# Reading a Greasy Groove: Binder Design Against an Archaeal DUF192 Protein

The target is a DUF192 domain-containing protein from Archaea, and the binder is an 87-residue helical minibinder. The site poses a mixed chemical problem. Target residues Phe26, Met31, Phe32, Leu54, Phe55, Trp79 and Leu81 offer oily and aromatic surface, while Lys80, Asn82 and Arg84 bring charge and hydrogen-bonding groups close by. A binder has to satisfy both kinds of neighbor at once.

Structures and binding changes alike are a computational model's predictions; none of them has been observed in an experiment.

Target sequence: MALNNFTYTDERNKKRAIKVKRVSVFSTGLMFKRNSSPLLFDMGEYRTFSIHSLFCPRFKALWLDTEKKVVKIIDVKPWKLNLRGEGRYLLEIPLK

Starting binder sequence: NSEEEKILIENIKEQFKILKKETKDKELKTLIEIILKKLDKYLSSSNNEEEKEKIEKELQKDFKRLEKLEKKYPKLFKKAFFKRIIN

Predicted starting complex, target first:
Amino acid sequence: MALNNFTYTDERNKKRAIKVKRVSVFSTGLMFKRNSSPLLFDMGEYRTFSIHSLFCPRFKALWLDTEKKVVKIIDVKPWKLNLRGEGRYLLEIPLK
Amino acid sequence: NSEEEKILIENIKEQFKILKKETKDKELKTLIEIILKKLDKYLSSSNNEEEKEKIEKELQKDFKRLEKLEKKYPKLFKKAFFKRIIN
């Protein structure tokens, strides 16, 4: 699947560009993957939601508002049950 | 919000129940039973963050064992669908 350019404003108010794979909000995401590209989930609207990291590698999770500005960032270790945030977009960036 | 947490944990429990039903491995079945009981305890401790963190730390040991079993049965674990995002 082709990667898309995605531009966002990071936690330091700097513009960032990253190549992402756009995935459905029903996707299993990073589960069972070792060398995945960054993933972008679009909730369609700004809302509160939770994620988990069962069967995932370590990743950085960025909740982004409708204007694609980071509103929450977490360094997510594997096997976490409930990580809550608010946003329209979720960007998951695998970490080593 | 405890309602969103409940929905998330119940979804996780349902997927572990699928794994338990699908496997013939007695060690995995027993491990899943242990995990399910701890997830129930996690939900019943919704107002106690210290207890929830304790349960999560205990689950980390179980998940390490589960990870080893996932490597043994990779096709089995893909039958369970763990939603990553709960609204």

The model finds no pose it trusts for this starting binder, so the first comparison has no reliable earlier contacts. Each design below is compared with the working design, meaning the best one so far.

## 1. Alanine in place of Phe82

Problem: Binder residue Phe82 sits in the loop after helix 4. With no trusted starting pose, its contacts are unknown. Would alanine in place of Phe82 be a step backward for this binder?

Solution: No, a step forward, by prediction, and alanine is carried forward. A usable pose now appears, in which Ala82 only grazes the target's Thr28. So small a contact explains little; perhaps the loop settles more easily without a large aromatic group there.

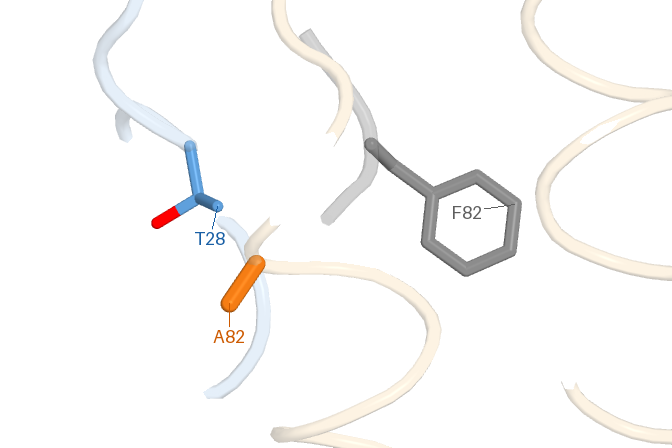
Alanine in place of the binder's Phe82, with the old side chain in gray, the new one in orange and the target's Thr28 in blue, the old binder being laid onto the new pose. In every panel, a dashed line is a polar contact in that particular model; some don't hold up in repeat predictions, and the text doesn't count them.

## 2. Leucine in place of Glu56

Problem: Glu56, on the binder's helix 3, forms a salt bridge with the target's Lys80, hydrogen-bonds to the backbone of Leu81 and rests against Leu81 as well. Is leucine in place of Glu56 expected to increase the affinity of the binder for the target?

Solution: No; a decrease is expected, and Glu56 stays. The model no longer settles on a trusted pose, so there are no new contacts to read. Leucine is oily and uncharged, so it can replace neither the salt bridge nor the hydrogen bond, which probably matters beside a lysine.

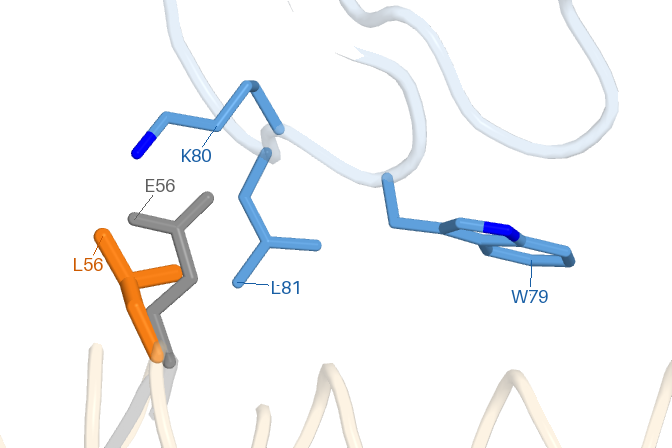
Leucine in place of the binder's Glu56, laid onto the earlier design's pose, with the target's Trp79, Lys80 and Leu81.

## 3. Arginine in place of Lys64, with leucine in place of Arg84

Problem: Two substitutions arrive together. Lys64, on helix 3, has no lasting contact with the target. Arg84, in the loop near the binder's end, just brushes the target's Thr28. Does the pair improve binding, or is it a liability?

Solution: It improves predicted binding, and both substitutions are kept. Arg64 still touches nothing steadily, while Leu84 now lies against the target's Met31 and His52. Elsewhere, binder Phe16 gains Leu54, Ile12 gives up His52 and Phe63 gives up Leu54. An oily side chain plausibly suits Met31 better than a charged one, but the two changes were never separated.

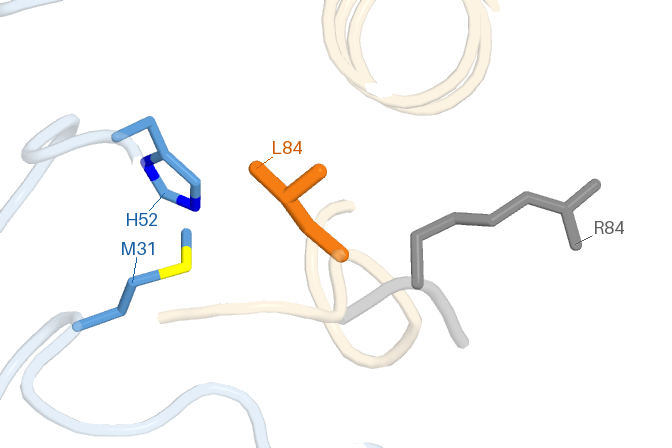
Leucine in place of the binder's Arg84, with the target's Met31 and His52.

## 4. Glycine in place of Glu67

Problem: Glu67, also on helix 3, makes only slight contact with the target's Trp79. Glycine has no side chain and tends to loosen helices. Suppose someone swapped in glycine in place of Glu67. Would that be an upgrade for binding?

Solution: Yes, a predicted upgrade, and Gly67 joins the working design. Its own contact with Trp79 remains just as slight. Nearby, binder Phe63 regains Leu54, while Phe16 loses Leu54 and Leu66 loses Trp79. These trades do not clearly explain the gain.

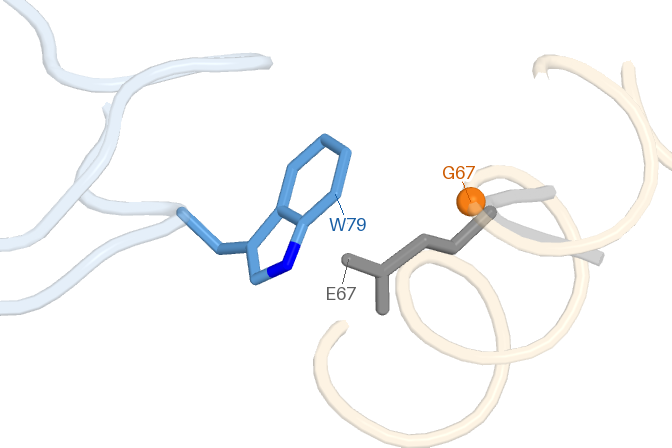
Glycine in place of the binder's Glu67, with the target's Trp79.

## 5. Leucine in place of Phe63

Problem: Phe63 sits on helix 3 and packs against three target residues: Leu54, Trp79 and Leu81. Leucine is also oily, but smaller and not aromatic. Is the effect of leucine in place of Phe63 on affinity positive, negative, or null?

Solution: Negative, the model predicts, so Phe63 is retained. Leu63 keeps Leu54 and Trp79 but loses Leu81, while binder Ile86 picks up the target's Met43. The likely reason is size: leucine covers less of this oily patch than a phenyl ring does.

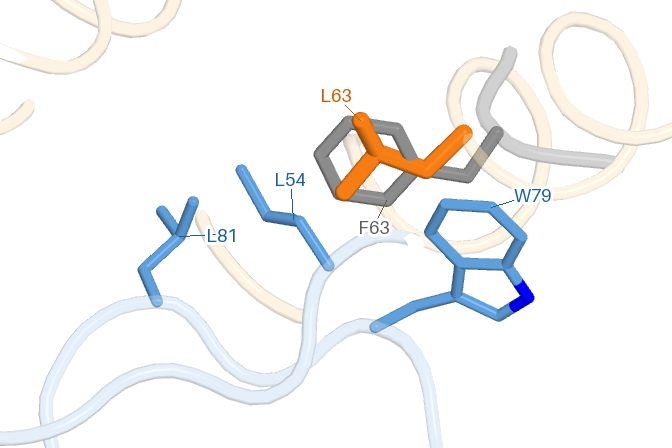
Leucine in place of the binder's Phe63, with the target's Leu54, Trp79 and Leu81.

## 6. Serine in place of Gln15

Problem: Gln15 lies on helix 1 and has no steady contact with the target. Serine is shorter but still polar. Would serine in place of Gln15 be a step backward for this binder?

Solution: No, a step forward in the prediction, and Ser15 is carried forward. The new residue makes no steady target contact either, so the interface offers no explanation for the improvement.

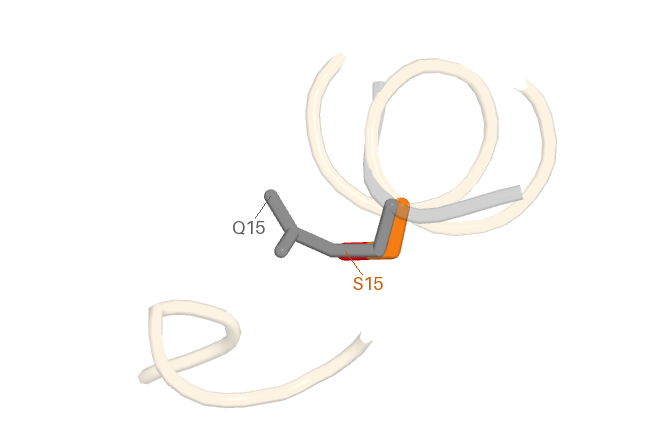
Serine in place of the binder's Gln15, with no target residue close enough to be drawn.

## 7. Serine in place of Phe81

Problem: Phe81, on helix 4, nestles among the target's Met31, Phe32 and Phe55. Serine is small and polar. Is serine in place of Phe81 expected to increase the affinity of the binder for the target?

Solution: No; a large decrease is expected, and the working design is unchanged. The trusted pose disappears, leaving no new contacts to describe. Serine probably offers too little oily surface to three such neighbors.

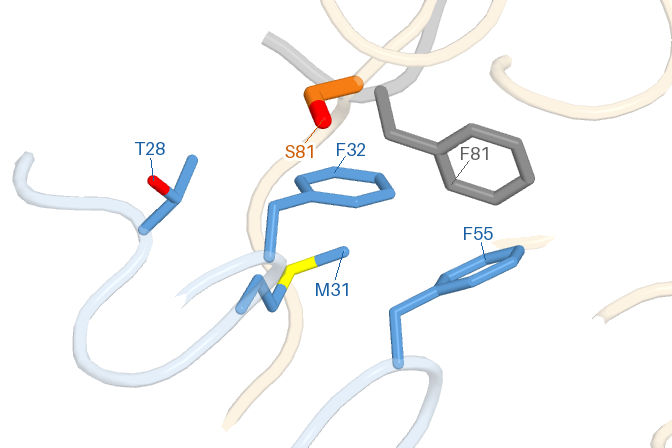
Serine in place of the binder's Phe81, laid onto the earlier design's pose, with the target's Thr28, Met31, Phe32 and Phe55.

## 8. Tyrosine in place of Phe81

Problem: The same Phe81 still packs against the target's Met31, Phe32 and Phe55. Tyrosine keeps the aromatic ring and adds one hydroxyl group. Does tyrosine in place of Phe81 improve binding, or is it a liability?

Solution: It's a liability, and a large one by prediction, so Phe81 remains. Again no dependable pose survives. Since the ring is retained, the added polar hydroxyl is the natural suspect in such oily surroundings.

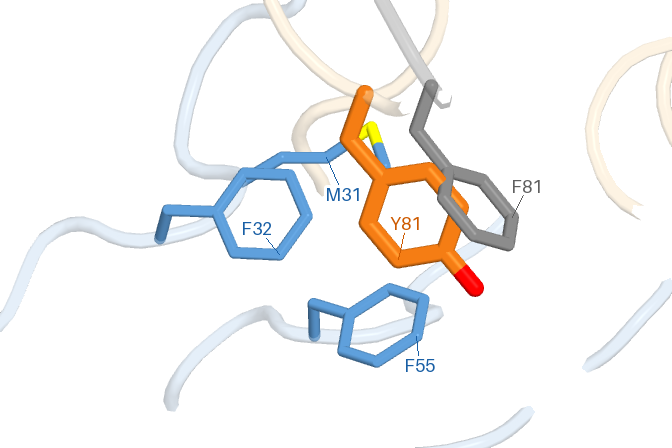
Tyrosine in place of the binder's Phe81, laid onto the earlier design's pose, with the target's Met31, Phe32 and Phe55.

## 9. Arginine in place of Phe81

Problem: Now a long, positively charged side chain is offered where Phe81 meets the target's Met31, Phe32 and Phe55. Suppose someone swapped in arginine in place of Phe81. Would that be an upgrade for binding?

Solution: No, a severe downgrade in the model, and the substitution is dropped. The model cannot place this binder with confidence. Arginine has length enough, but its charge likely fits poorly among oily residues.

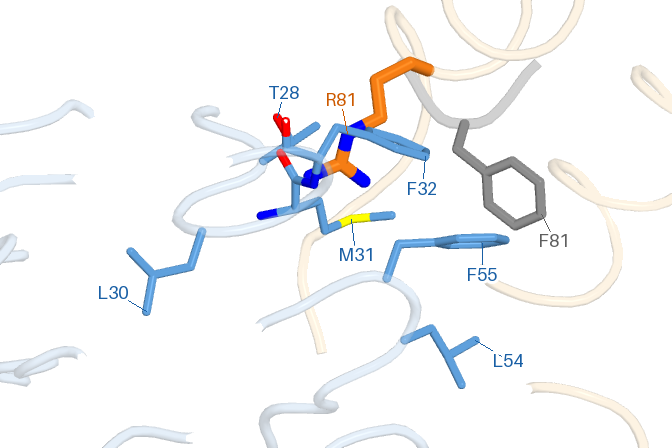
Arginine in place of the binder's Phe81, laid onto the earlier design's pose, with the target's Thr28, Leu30, Met31, Phe32, Leu54 and Phe55.

## 10. Proline in place of Phe81

Problem: Proline is nonpolar, but it is smaller than phenylalanine, lacks an aromatic ring and is a poor fit within most helices. Phe81 still touches the target's Met31, Phe32 and Phe55. Is the effect of proline in place of Phe81 on affinity positive, negative, or null?

Solution: Negative, and strongly so by prediction; Phe81 stays. Once more the trusted pose is gone. Being nonpolar is evidently not enough here, and the lost aromatic bulk may be part of the reason.

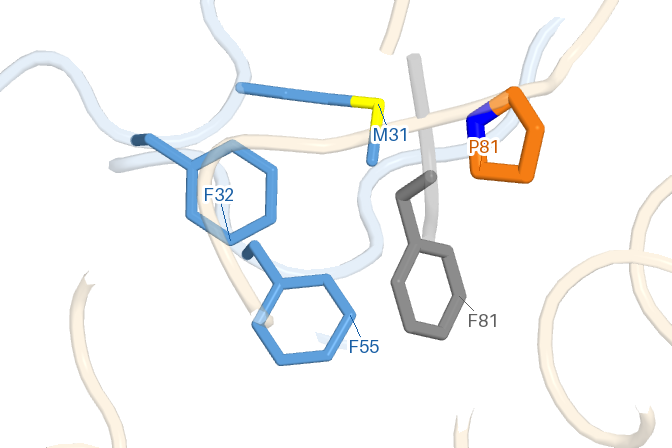
Proline in place of the binder's Phe81, laid onto the earlier design's pose, with the target's Met31, Phe32 and Phe55.

## 11. Isoleucine in place of Glu5

Problem: Glu5, near the start of helix 1, hydrogen-bonds to the target's Asn82 and packs against it. Would isoleucine in place of Glu5 be a step backward for this binder?

Solution: Yes, predicted binding worsens greatly, and Glu5 is kept. Ile5 still packs on Asn82, but the hydrogen bond is gone. Binder Leu8 also loses Ser50 and Ile51, and Glu56 loses its hydrogen bond to Leu81's backbone; a new backbone-to-backbone hydrogen bond between binder Ile86 and target Ser27 does not make up for this. Isoleucine's side chain cannot hydrogen-bond, a likely handicap beside asparagine.

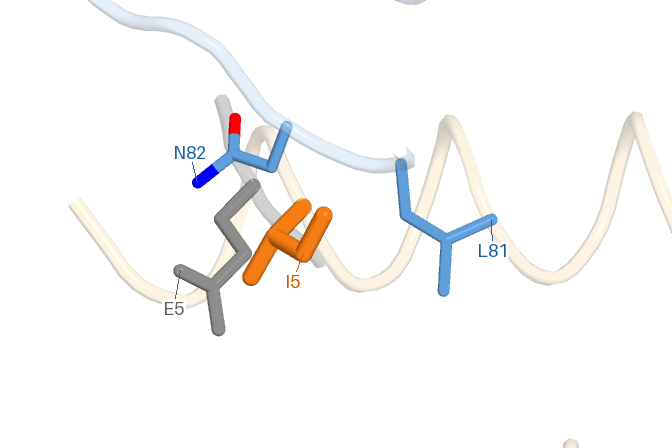
Isoleucine in place of the binder's Glu5, with the target's Leu81 and Asn82.

## 12. Phenylalanine in place of Glu5, with valine in place of Ala82

Problem: Glu5 has its hydrogen bond and packing with the target's Asn82; Ala82, in the loop, only skims Thr28. Is this pair of substitutions expected to increase the affinity of the binder for the target?

Solution: No; a large decrease is expected, and neither change is adopted. No reliable pose remains. Phenylalanine, like isoleucine, cannot supply the side-chain hydrogen bond to Asn82, but valine's share in the loss is unknown.

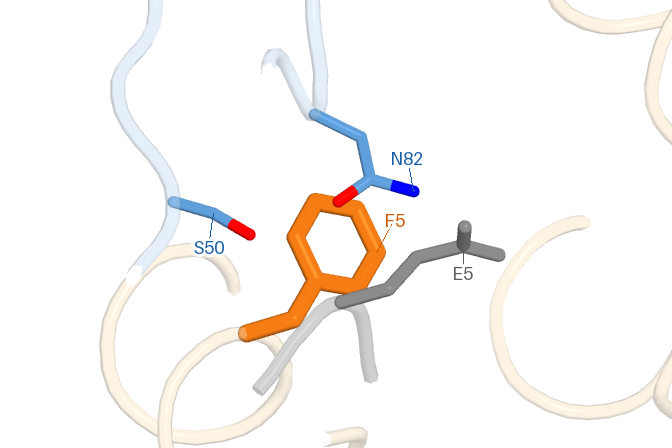
Phenylalanine in place of the binder's Glu5, with the target's Ser50 and Asn82.

## 13. Tryptophan in place of Phe16

Problem: Phe16, on helix 1, barely reaches the target's Leu54. Tryptophan is larger and also aromatic. Does tryptophan in place of Phe16 improve binding, or is it a liability?

Solution: It's a liability, with a large predicted loss, and Phe16 stays. Trp16 does pack on the target's Phe55, and binder Lys78 gains Phe32. Yet Phe63 loses Leu54 and Leu66 loses Phe55. The extra bulk may crowd out neighbors that were already well placed.

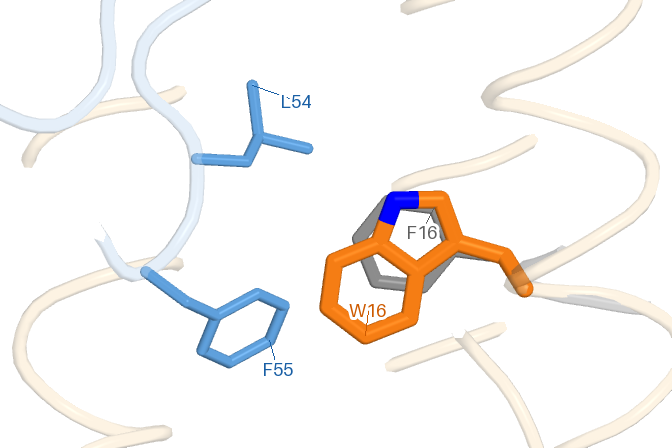
Tryptophan in place of the binder's Phe16, with the target's Leu54 and Phe55.

## 14. Threonine in place of Glu5, with alanine in place of Phe77

Problem: Glu5 bonds to and packs on the target's Asn82, while Phe77, on helix 4, packs against Phe32 and Phe55. Suppose someone swapped in both substitutions. Would that be an upgrade for binding?

Solution: No, a steep predicted downgrade, and both original residues remain. The pose is no longer trustworthy. Threonine is shorter and uncharged, and alanine gives up an aromatic ring; either could be to blame, and this design cannot say which.

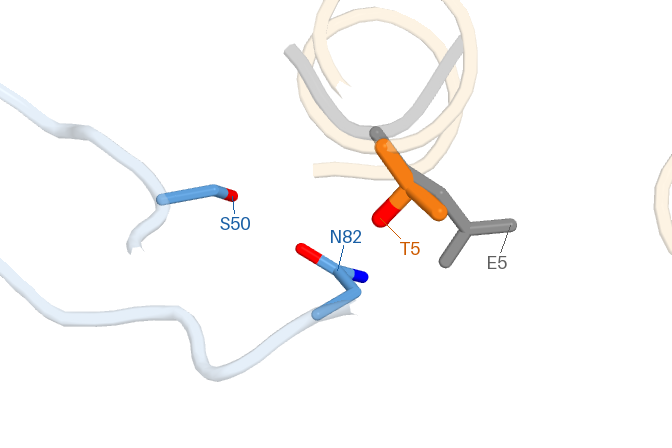
Threonine in place of the binder's Glu5, laid onto the earlier design's pose, with the target's Ser50 and Asn82.

## 15. Tyrosine in place of Phe63

Problem: Phe63 packs on the target's Leu54, Trp79 and Leu81. Tyrosine retains the ring and adds a hydroxyl. Is the effect of tyrosine in place of Phe63 on affinity positive, negative, or null?

Solution: Negative, by a wide predicted margin, so Phe63 remains. The whole pose shifts: Tyr63 lands against the target's Phe32, Lys33, Arg34, Phe55, Cys56 and Pro57. Binder Glu5 trades Asn82 for Leu81, Glu4 trades Thr48 for a hydrogen bond to Asn82, and Phe16 meets Phe32. The polar hydroxyl may be unwelcome in the original oily patch. More neighbors, evidently, need not mean better predicted binding.

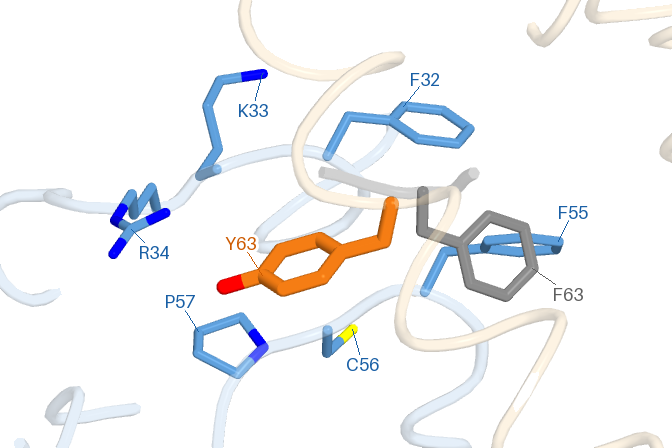
Tyrosine in place of the binder's Phe63, the old binder being laid onto the new pose, with the target's Phe32, Lys33, Arg34, Phe55, Cys56 and Pro57.

## 16. Phenylalanine in place of Glu70

Problem: Glu70, on helix 3, lies against the target's Phe32 and Phe55, a charged residue beside two aromatic ones. Would phenylalanine in place of Glu70 be a step backward for this binder?

Solution: No, a step forward, the model predicts, and Phe70 enters the working design. It packs on Phe32 but no longer on Phe55. Binder Phe16 gains Leu54 and Lys78 gains Phe32, while Phe63 loses Leu54 and Phe77 loses Phe32. A nonpolar ring probably suits Phe32 better than a carboxylate does.

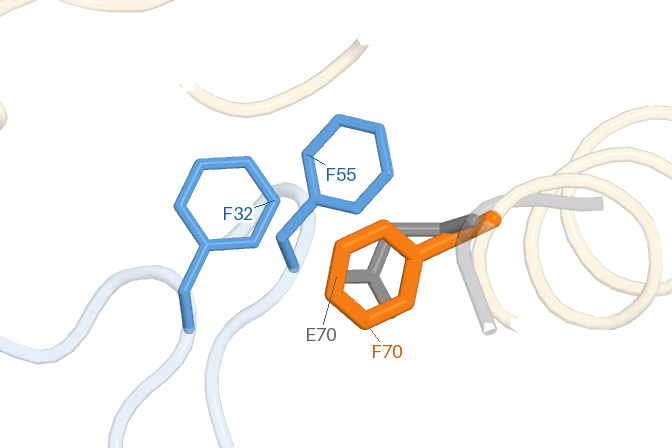
Phenylalanine in place of the binder's Glu70, with the target's Phe32 and Phe55.

## The best design

The last design is the best overall, predicted to bind far better than the start, with a confidently modelled interface. It carries Ser15, Arg64, Gly67, Phe70, Ala82 and Leu84.

Final binder sequence: NSEEEKILIENIKESFKILKKETKDKELKTLIEIILKKLDKYLSSSNNEEEKEKIEKELQKDFRRLGKLFKKYPKLFKKAFAKLIIN

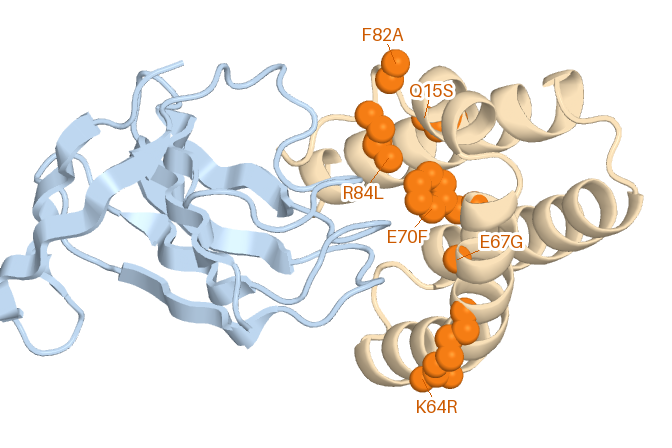
The whole final complex, with the target in pale blue, the binder in pale orange and the side chains that differ from the start as orange spheres.

## What this target wants from a binder

The predictions favor an aromatic, wholly nonpolar side chain at binder position 81, facing the target's Met31, Phe32 and Phe55. Serine, tyrosine, arginine and proline all fail there, so polarity, charge and lost aromatic bulk are all best avoided. Position 63, near Trp79, likewise favors phenylalanine over both leucine and tyrosine. At position 70, phenylalanine is preferred to glutamate beside Phe32.

The polar edge asks for something different. Glutamate at position 56 answers Lys80 and the backbone of Leu81, and leucine there is predicted to be worse. Glutamate at position 5 answers Asn82; isoleucine alone is much worse, while phenylalanine and threonine also fail, though each was tested alongside another change.

Position 16 favors phenylalanine over the bulkier tryptophan. Leucine at position 84 sits well against Met31 and His52, but its benefit was not separated from that of Arg64. Alanine suits position 82 better than phenylalanine does. The gains from Ser15 and Gly67 are worth keeping, though the contacts do not explain them.

In short, the predictions favor phenylalanine in the oily groove, glutamate along its polar edge, and caution about trading either kind for the other.